# A nanobody against a Microterricola ASCH domain-containing protein

Target sequence: MSFPTVDGLRTMELGHPGSSRTFLNDCVLNGTKRATAGLLSEYVDEGEPWEHVGERMVLVDDDTQPLGTIEITRVEETTFAEVTWEFAAAEGEGYADLAEWRSTHVEFWARSGDTVTDDTPVLCIYFDLISRGGVLHPAG

Starting nanobody: EVQLVESGGGLVQAGGSLGLSCSASGLSSRFNILGWYRQAPGKQREFVARISRIRRTKYADTVKGRFTISRDNAKNTVYLQMNSLKPEDTAVYYCSSRGRWSGPYWGQGTLVTVSS

Structure prediction before any mutation:
């Protein structure tokens, strides 16, 4: 009811349109990107439920064409200060260490109008690619 | 193709008001968070206001109380009403649209000039 959907499944739309999105999508499709993070305040502001374990989502390109289906494997509420290296590495975006992950995200969220602090709630979401191409619907 | 087209910019005296609008096309499945940013000469683009699909809003402290963001979901249009304008509000104003893990699509911008 709130995020865009493809065939009734919520979509995963990563990064900036263009080459950045293509790169991140390729990381999901090749298995190196298995996580993403969001601010809990945005879920509240959008009126969206958290992702949940077992939920399937459609990875999409700039034209909302399905590239694959992912399945959520782990959902963790934490604070910005307590995000782990395990998570930062699972994002598959080539961070050298946790300090780089933190500085990148402070800057990213500040440009979106959000000031993050050590106590800011963050939702850390892990997933696996379960099919390439069109939408793989749950068994019914 | 995603397109965001701003309108309503112009020259206005300090203390005056101006309304901006932004029409979106090619975006029906991608509109969750609409917003306005601005960039003054020689400065980085800065956040002004945003509005979710369910009309929850956030404002930069520098504009709170003077600017009002609103949206018409049927028309895929976002508005920025700017009151009590100051010379420091002079900037190119950019409409934006994004999802949760997504960077924004940007419009081409509309110039607002506030004279003393």
């Amino acid at each position: 009811m709130s995020f865009p959907t493809v065939d009734g499944l919520r979509t995963m739309e990563l990064g900036h349109p263009g080459s950045s999105r293509t790169f991140l999508n390729d990381c999901v499709l090749n298995g190196t990107k298995r996580a993403t993070a969001g601010l809990l305040s945005e879920y509240v502001d959008e009126g969206e439920p958290w992702e949940h374990v077992g939920e399937r989502m459609v990875l999409v390109d700039d034209d909302t064409q399905p590239l694959g289906t992912i399945e959520i494997t782990r959902v963790e509420e934490t604070t910005f200060a307590e995000v782990t290296w395990e998570f930062a590495a699972a994002e598959g975006e080539g961070y050298a260490d946790l300090a780089e992950w933190r500085s990148t995200h402070v800057e990213f969220w500040a440009r979106s109008g959000d000031t993050v602090t050590d106590d800011t709630p963050v939702l850390c979401i892990y997933f696996d690619l379960i099919s390439r191409g069109g939408v793989l619907h749950p068994a019914g | 193709e995603v397109q965001l087209v701003e309108s309503g910019g112009g020259l206005v005296q300090a203390g005056g008001s101006l309304g901006l609008s932004c029409s979106a096309s090619g975006l029906s499945s991608r509109f969750n968070i609409l917003g306005w940013y601005r960039q003054a000469p020689g400065k980085q683009r800065e956040f002004v206001a945003r509005i979710s699909r369910i009309r929850r809003t956030k404002y930069a402290d520098t504009v709170k109380g003077r600017f009002t963001i609103s949206r018409d979901n049927a028309k895929n249009t976002v508005y920025l009403q700017m009151n009590s304008l100051k010379p420091e509000d002079t900037a190119v104003y950019y409409c934006s649209s994004r999802g949760r893990w997504s960077g924004p699509y940007w419009g081409q911008g509309t110039l607002v000039t506030v004279s003393s």

The site on this ASCH domain-containing protein includes an acidic helix (Glu42 to Glu46), a strand and loop (Arg10 to Pro17), and a helix end with its adjoining loop (Phe108 to Asp114). The nanobody's CDR2 loop meets target Asp45 and Asp114. Its CDR3 loop hydrogen bonds to the backbone of target Gly15 and sets Trp101 against target Met12, Thr36, Glu51 and Met57.

All structures and outcomes here are computed, and none has been confirmed by experiment. Residues are numbered sequentially along each chain, not by an antibody scheme. Every trial edits the baseline, meaning the best nanobody so far.

## CDR3 and the surrounding target surface

Trial 1. Does changing Pro104 to Phe affect how the nanobody binds?

Prediction: It doesn't appear to, and the baseline stands. Pro104 only grazes target His16 and Pro17. Phe104 makes a backbone hydrogen bond to His16 and rests against target Arg111 and Ser112, while binder Arg100 loses contact with target Phe3. The gains and the loss may cancel.

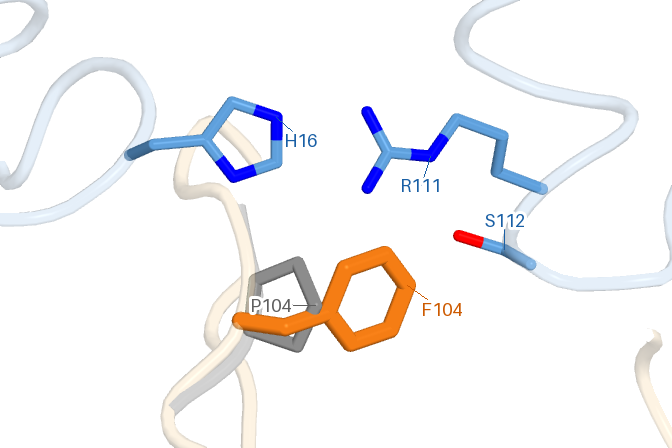
Pro104 (gray) to Phe (orange), with target His16, Arg111 and Ser112 in blue. The close-ups each come from a single predicted structure, whose polar contacts are dashed; only those that persist from model to model count as bonds in the text.

Trial 2. Is binding worse or better with Ser102 to Arg and Gly103 to Lys?

Prediction: Far worse. In the baseline, Ser102 touches target Glu13 and hydrogen bonds to Arg21, while Gly103 pairs backbone to backbone with target Gly15. The variant cannot be placed reliably. Long cationic side chains may fit poorly near target Arg21, but this trial cannot separate the edits.

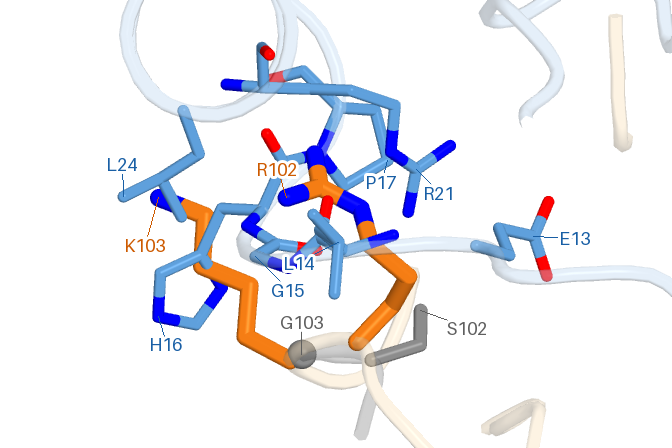
Ser102 to Arg and Gly103 to Lys, overlaid on the earlier pose, with target Glu13, Gly15 and Arg21.

Trial 3. How does Arg100 to Phe alter the interaction?

Prediction: The interaction is diminished. Arg100 lies against target Phe3 and Tyr43 and forms a salt bridge with Glu51, although target Arg10 is close. Phe keeps the aromatic contacts and adds target Glu42, Glu46 and Glu48, but gives up the bridge. A positive charge probably suits these acidic surroundings better than a nonpolar ring.

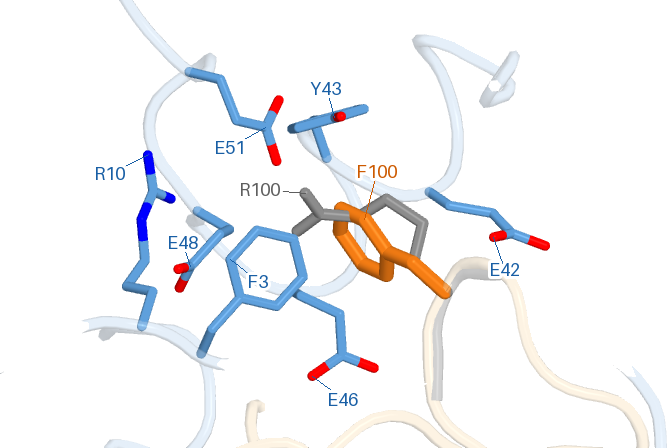
Arg100 to Phe, with target Phe3, Tyr43, Glu46 and Glu51.

Trial 4. Does the Pro104 to Thr variant hold onto the target as well as before?

Prediction: No, it is expected to hold on less well. Both residues merely brush target His16 and Pro17, so the contacts do not explain the drop.

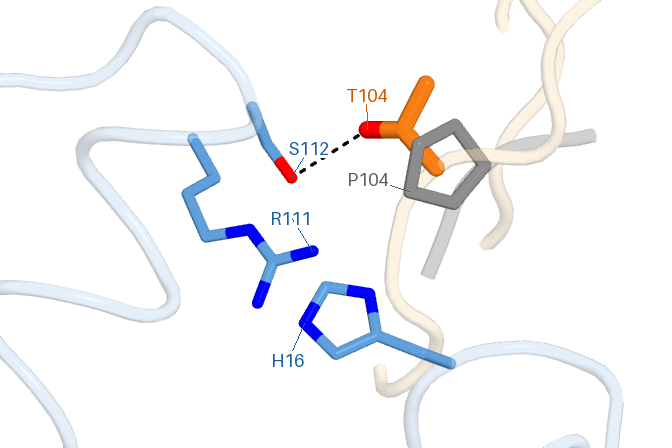
Pro104 to Thr, with target His16, Arg111 and Ser112.

Trial 5. What is the binding consequence of Arg98 to Gly?

Prediction: Decline, and a large one. Arg98 forms a salt bridge with target Glu42 and leans on Ser112, linking two parts of the site. Glycine has no side chain for either job and may also loosen the loop. The variant's pose is uncertain.

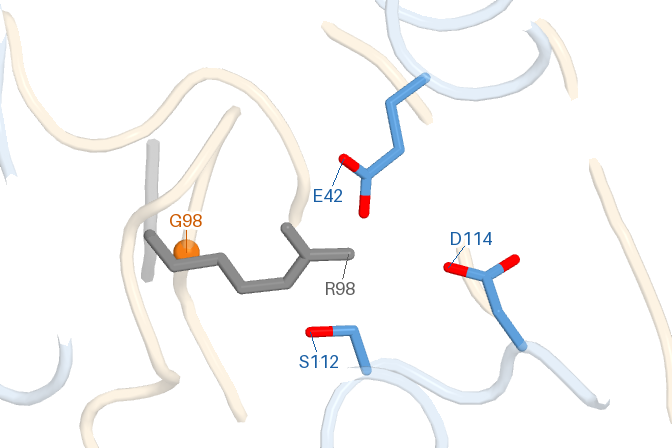
Arg98 to Gly, with target Glu42, Ser112 and Asp114.

Trial 6. Does changing Gly99 to Arg affect how the nanobody binds?

Prediction: It seems to: modelled binding improves greatly, and this becomes the baseline. Gly99 has no consistent contact, whereas Arg reaches target Pro4 and forms a salt bridge with Glu48. Elsewhere, binder Leu27, Phe31 and Arg100 gain contacts, while Asn32, Phe47 and Ile54 lose some. The likely benefit is a long, positive side chain reaching an acidic surface from a previously idle position.

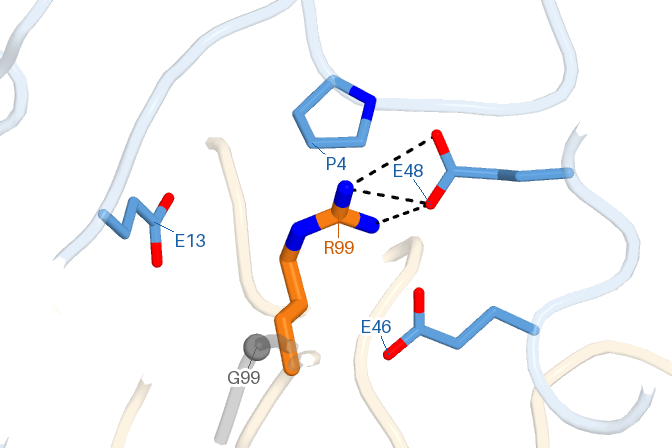
Gly99 to Arg, with target Pro4, Glu13, Glu46 and Glu48.

Trial 7. Is binding worse or better with Ser102 to Glu?

Prediction: Much worse. In this baseline, Ser102 sits lightly among target Glu13, Leu14, Gly15, Arg21 and Phe108. Glu gains a salt bridge with Arg21 but presses its negative charge against Glu13. Repulsion or crowding apparently outweighs both that bridge and a new one from binder Arg99 to target Glu13.

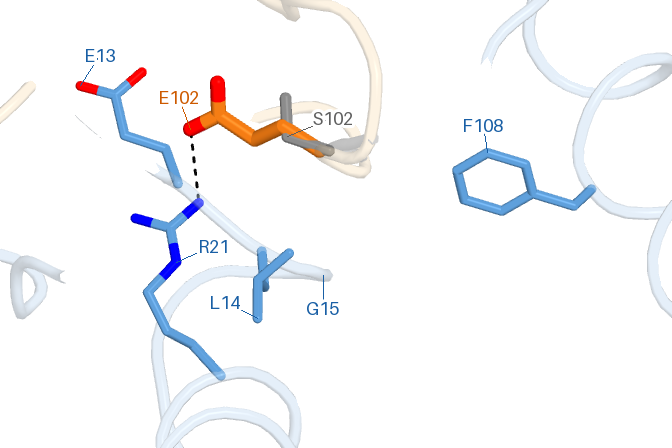
Ser102 to Glu, with target Glu13, Arg21 and Phe108.

## The CDR loops along the acidic helix and the Glu13 region

Trial 8. How do Ser52 to His and Arg99 to Tyr together alter the interaction?

Prediction: The interaction is sharply diminished, and no dependable pose emerges. Ser52 sits against target Asp45 and hydrogen bonds to its backbone, where histidine may be too bulky. Tyrosine cannot reproduce the salt bridge from Arg99 to target Glu48. Either edit could be responsible.

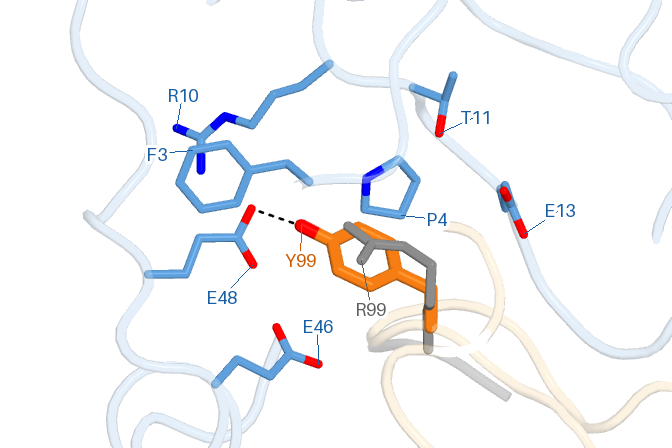
Arg99 to Tyr, with target Pro4, Glu13 and Glu48.

Trial 9. With Arg99 to Tyr and Ser102 to Gln, does the nanobody hold on as well as before?

Prediction: No, it is expected to hold on far less well. The charge that pairs with target Glu48 is again removed, and a longer side chain replaces the serine near target Glu13 and Arg21. The variant's placement is too uncertain to read contacts from, and neither edit is isolated.

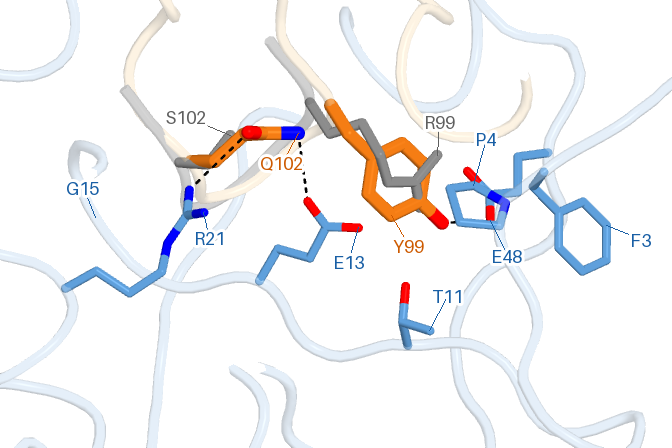
Arg99 to Tyr and Ser102 to Gln, with target Pro4, Glu13, Arg21 and Glu48.

Trial 10. What is the binding consequence of Ser28 to Ile with Ile33 to Thr?

Prediction: Improvement, and both CDR1 edits join the baseline. Ile28 trades serine's hydrogen bond to target Glu13 for packing against Glu13 and Thr64. Thr33 only skims target Glu46, on which isoleucine rests. Binder Arg99 leaves target Glu48 and hydrogen bonds to the backbone and side chain of Thr11, while binder Tyr105 gains a hydrogen bond to target Glu13. The benefit could come from either edit, perhaps through this rearrangement.

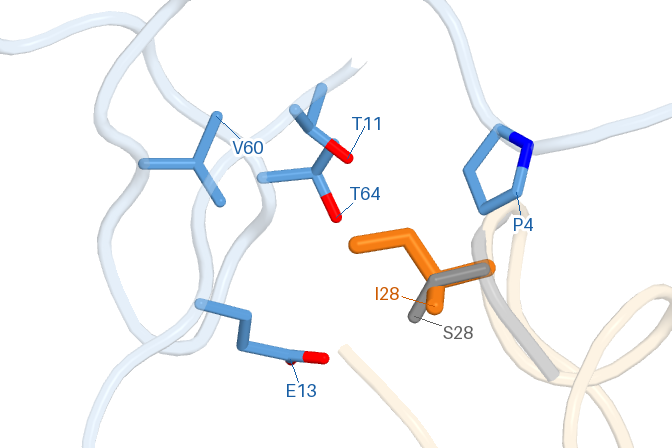
Ser28 to Ile, with target Thr11, Glu13 and Thr64.

Trial 11. Do Arg50 to Glu and Tyr105 to Ile affect how the nanobody binds?

Prediction: They seem to: computed binding weakens greatly. Arg50 forms salt bridges with target Asp45 and Asp114 and hydrogen bonds to the backbone of Ser112. Glu loses these and puts a like charge beside Asp45. Ile105 keeps tyrosine's contact with target Pro17 but not its hydrogen bonds to Glu13 and Arg21. Both edits plausibly contribute.

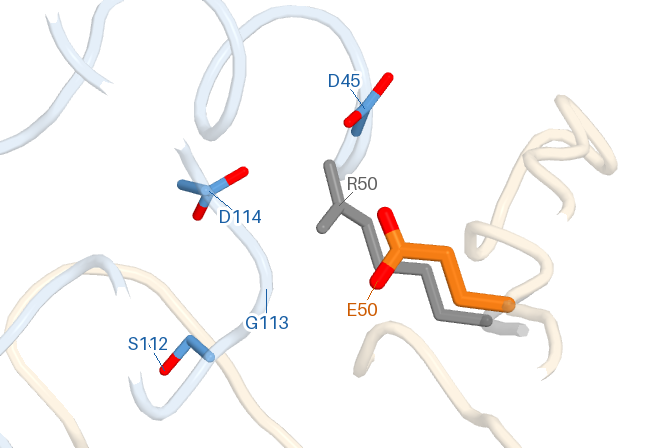
Arg50 to Glu, with target Asp45, Ser112 and Asp114.

Trial 12. Is binding worse or better with Arg99 to Ser?

Prediction: Far worse. In this baseline, Arg99 hydrogen bonds to target Thr11 and forms a salt bridge with Glu13. Serine makes only glancing contact with target Phe3, Glu13 and Glu42. Like the original glycine, it seems to lack the reach and charge this position favors.

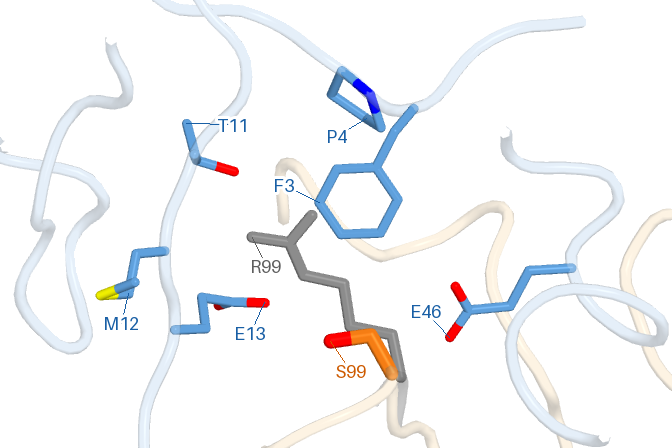
Arg99 to Ser, with target Phe3, Thr11 and Glu13.

## The Gly15 loop and the Phe108 to Asp114 edge

Trial 13. How does Gly103 to Arg alter the interaction?

Prediction: The interaction is greatly diminished. The backbone hydrogen bond to target Gly15 survives, and the new side chain meets target His16 and Phe108, but its charge lands near target Arg111. Binder Ser102 and Tyr105 also lose their contacts with target Glu13. Repulsion and bulk are likely causes, which would also fit the lysine in trial 2.

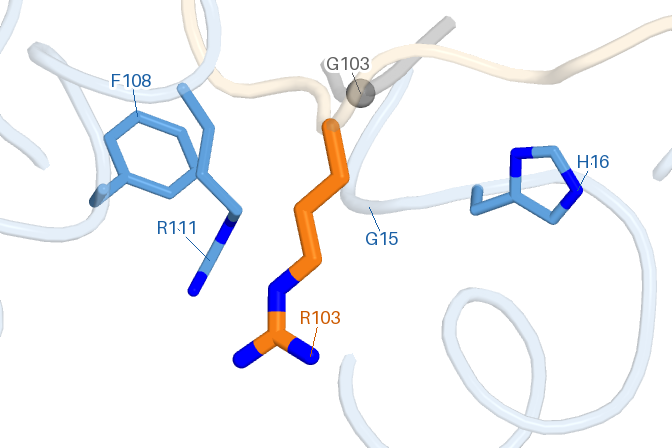
Gly103 to Arg, with target Gly15, His16, Phe108 and Arg111.

Trial 14. With Arg98 to Asn and Ser102 to Arg, does the nanobody hold on as well as before?

Prediction: No, its modelled hold is much weaker. Asn98 loses the salt bridge to target Glu42 and the hydrogen bond to Ser112, which it now scarcely reaches. Arg102 touches target Glu13, as serine does, but also lies against the like-charged Arg21. Both may hurt, since each position has already fared poorly when edited alone.

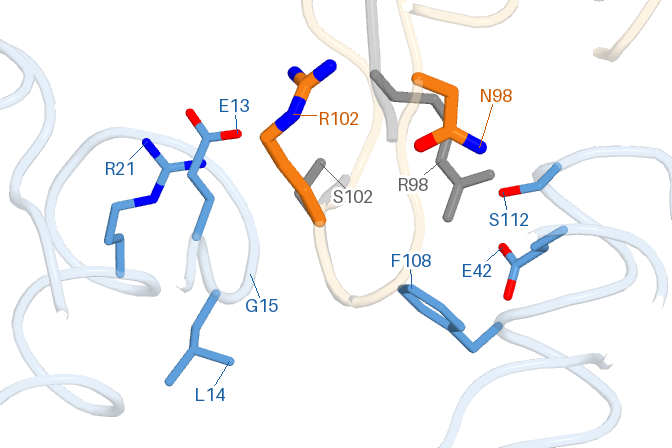
Arg98 to Asn and Ser102 to Arg, with target Glu13, Arg21, Glu42 and Ser112.

Trial 15. What is the binding consequence of Arg50 to Lys?

Prediction: None to speak of, so the baseline keeps Arg50. Lysine preserves the salt bridge to target Asp114 and the hydrogen bond to the backbone of Ser112, though not the bridge to Asp45. A positive charge that reaches Asp114 appears to be enough.

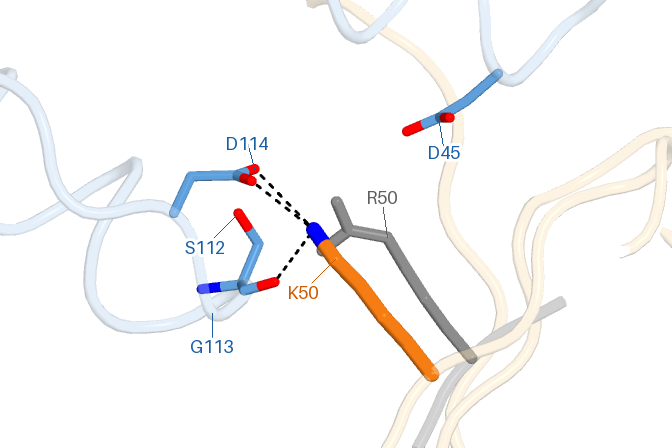
Arg50 to Lys, with target Asp45, Ser112 and Asp114.

Trial 16. Do Arg99 to Ser and Ser102 to Pro affect how the nanobody binds?

Prediction: They seem to: computed binding weakens greatly, and the pose shifts. Ser99 keeps none of arginine's bonds to target Thr11 and Glu13, and Pro102 rests on target Phe108 instead of Glu13. Binder Phe31 leaves target Ser2 and Phe3, while binder Arg30 approaches the like charge of target Arg10. Ser99 alone is very costly in trial 12, so proline's share is unclear.

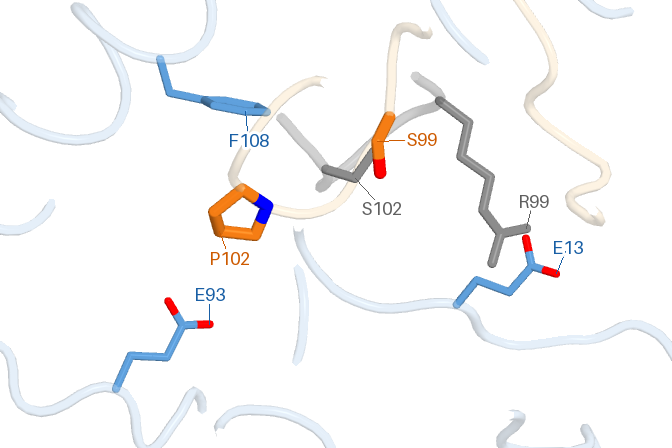
Arg99 to Ser and Ser102 to Pro, with the old binder overlaid on the new pose beside target Glu13, Glu93 and Phe108.

## The whole interface

The best design carries Ser28 to Ile, Ile33 to Thr and Gly99 to Arg. It is predicted to bind far better than the starting nanobody, and its interface is modelled with confidence.

Final nanobody: EVQLVESGGGLVQAGGSLGLSCSASGLISRFNTLGWYRQAPGKQREFVARISRIRRTKYADTVKGRFTISRDNAKNTVYLQMNSLKPEDTAVYYCSSRRRWSGPYWGQGTLVTVSS

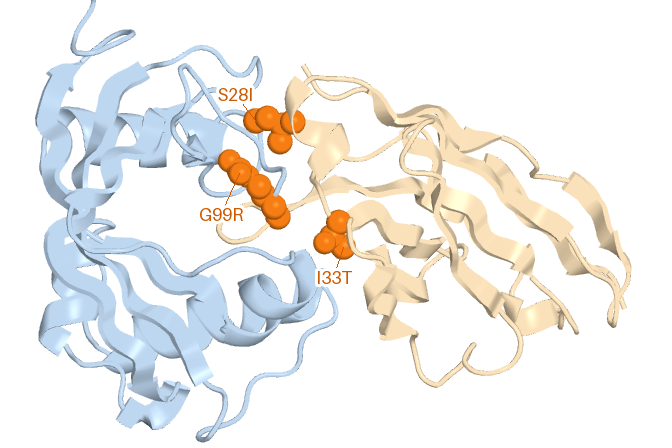
The final complex, with the target in pale blue, the binder in pale orange and the edited side chains Ile28, Thr33 and Arg99 as orange spheres.

The predictions favor long, positive side chains facing the target's acidic residues. Binder Arg98 pairs with target Glu42, Arg99 with Glu13, and Arg100 with Glu46 and Glu51. Binder position 50 accepts Arg or Lys opposite target Asp114. In CDR1, Ile28 against target Glu13 and Thr64 is favored in combination with Thr33.

Beside the target's Gly15 loop, the predictions favor small binder residues, namely Ser102 and Gly103. Position 104 accepts Pro or Phe but does less well with Thr. Binder Trp101 supplies broad packing, and Ser52 and Tyr105 supply hydrogen bonds, so they seem worth keeping, although none is tested alone.

The changes to avoid are removing the positive charge at binder positions 98 to 100, adding bulk or charge at 102 or 103, and probably placing an acid at 50. Positive charge is predicted to help where it meets a target carboxylate, and appears unwelcome beside target Arg21 or Arg111.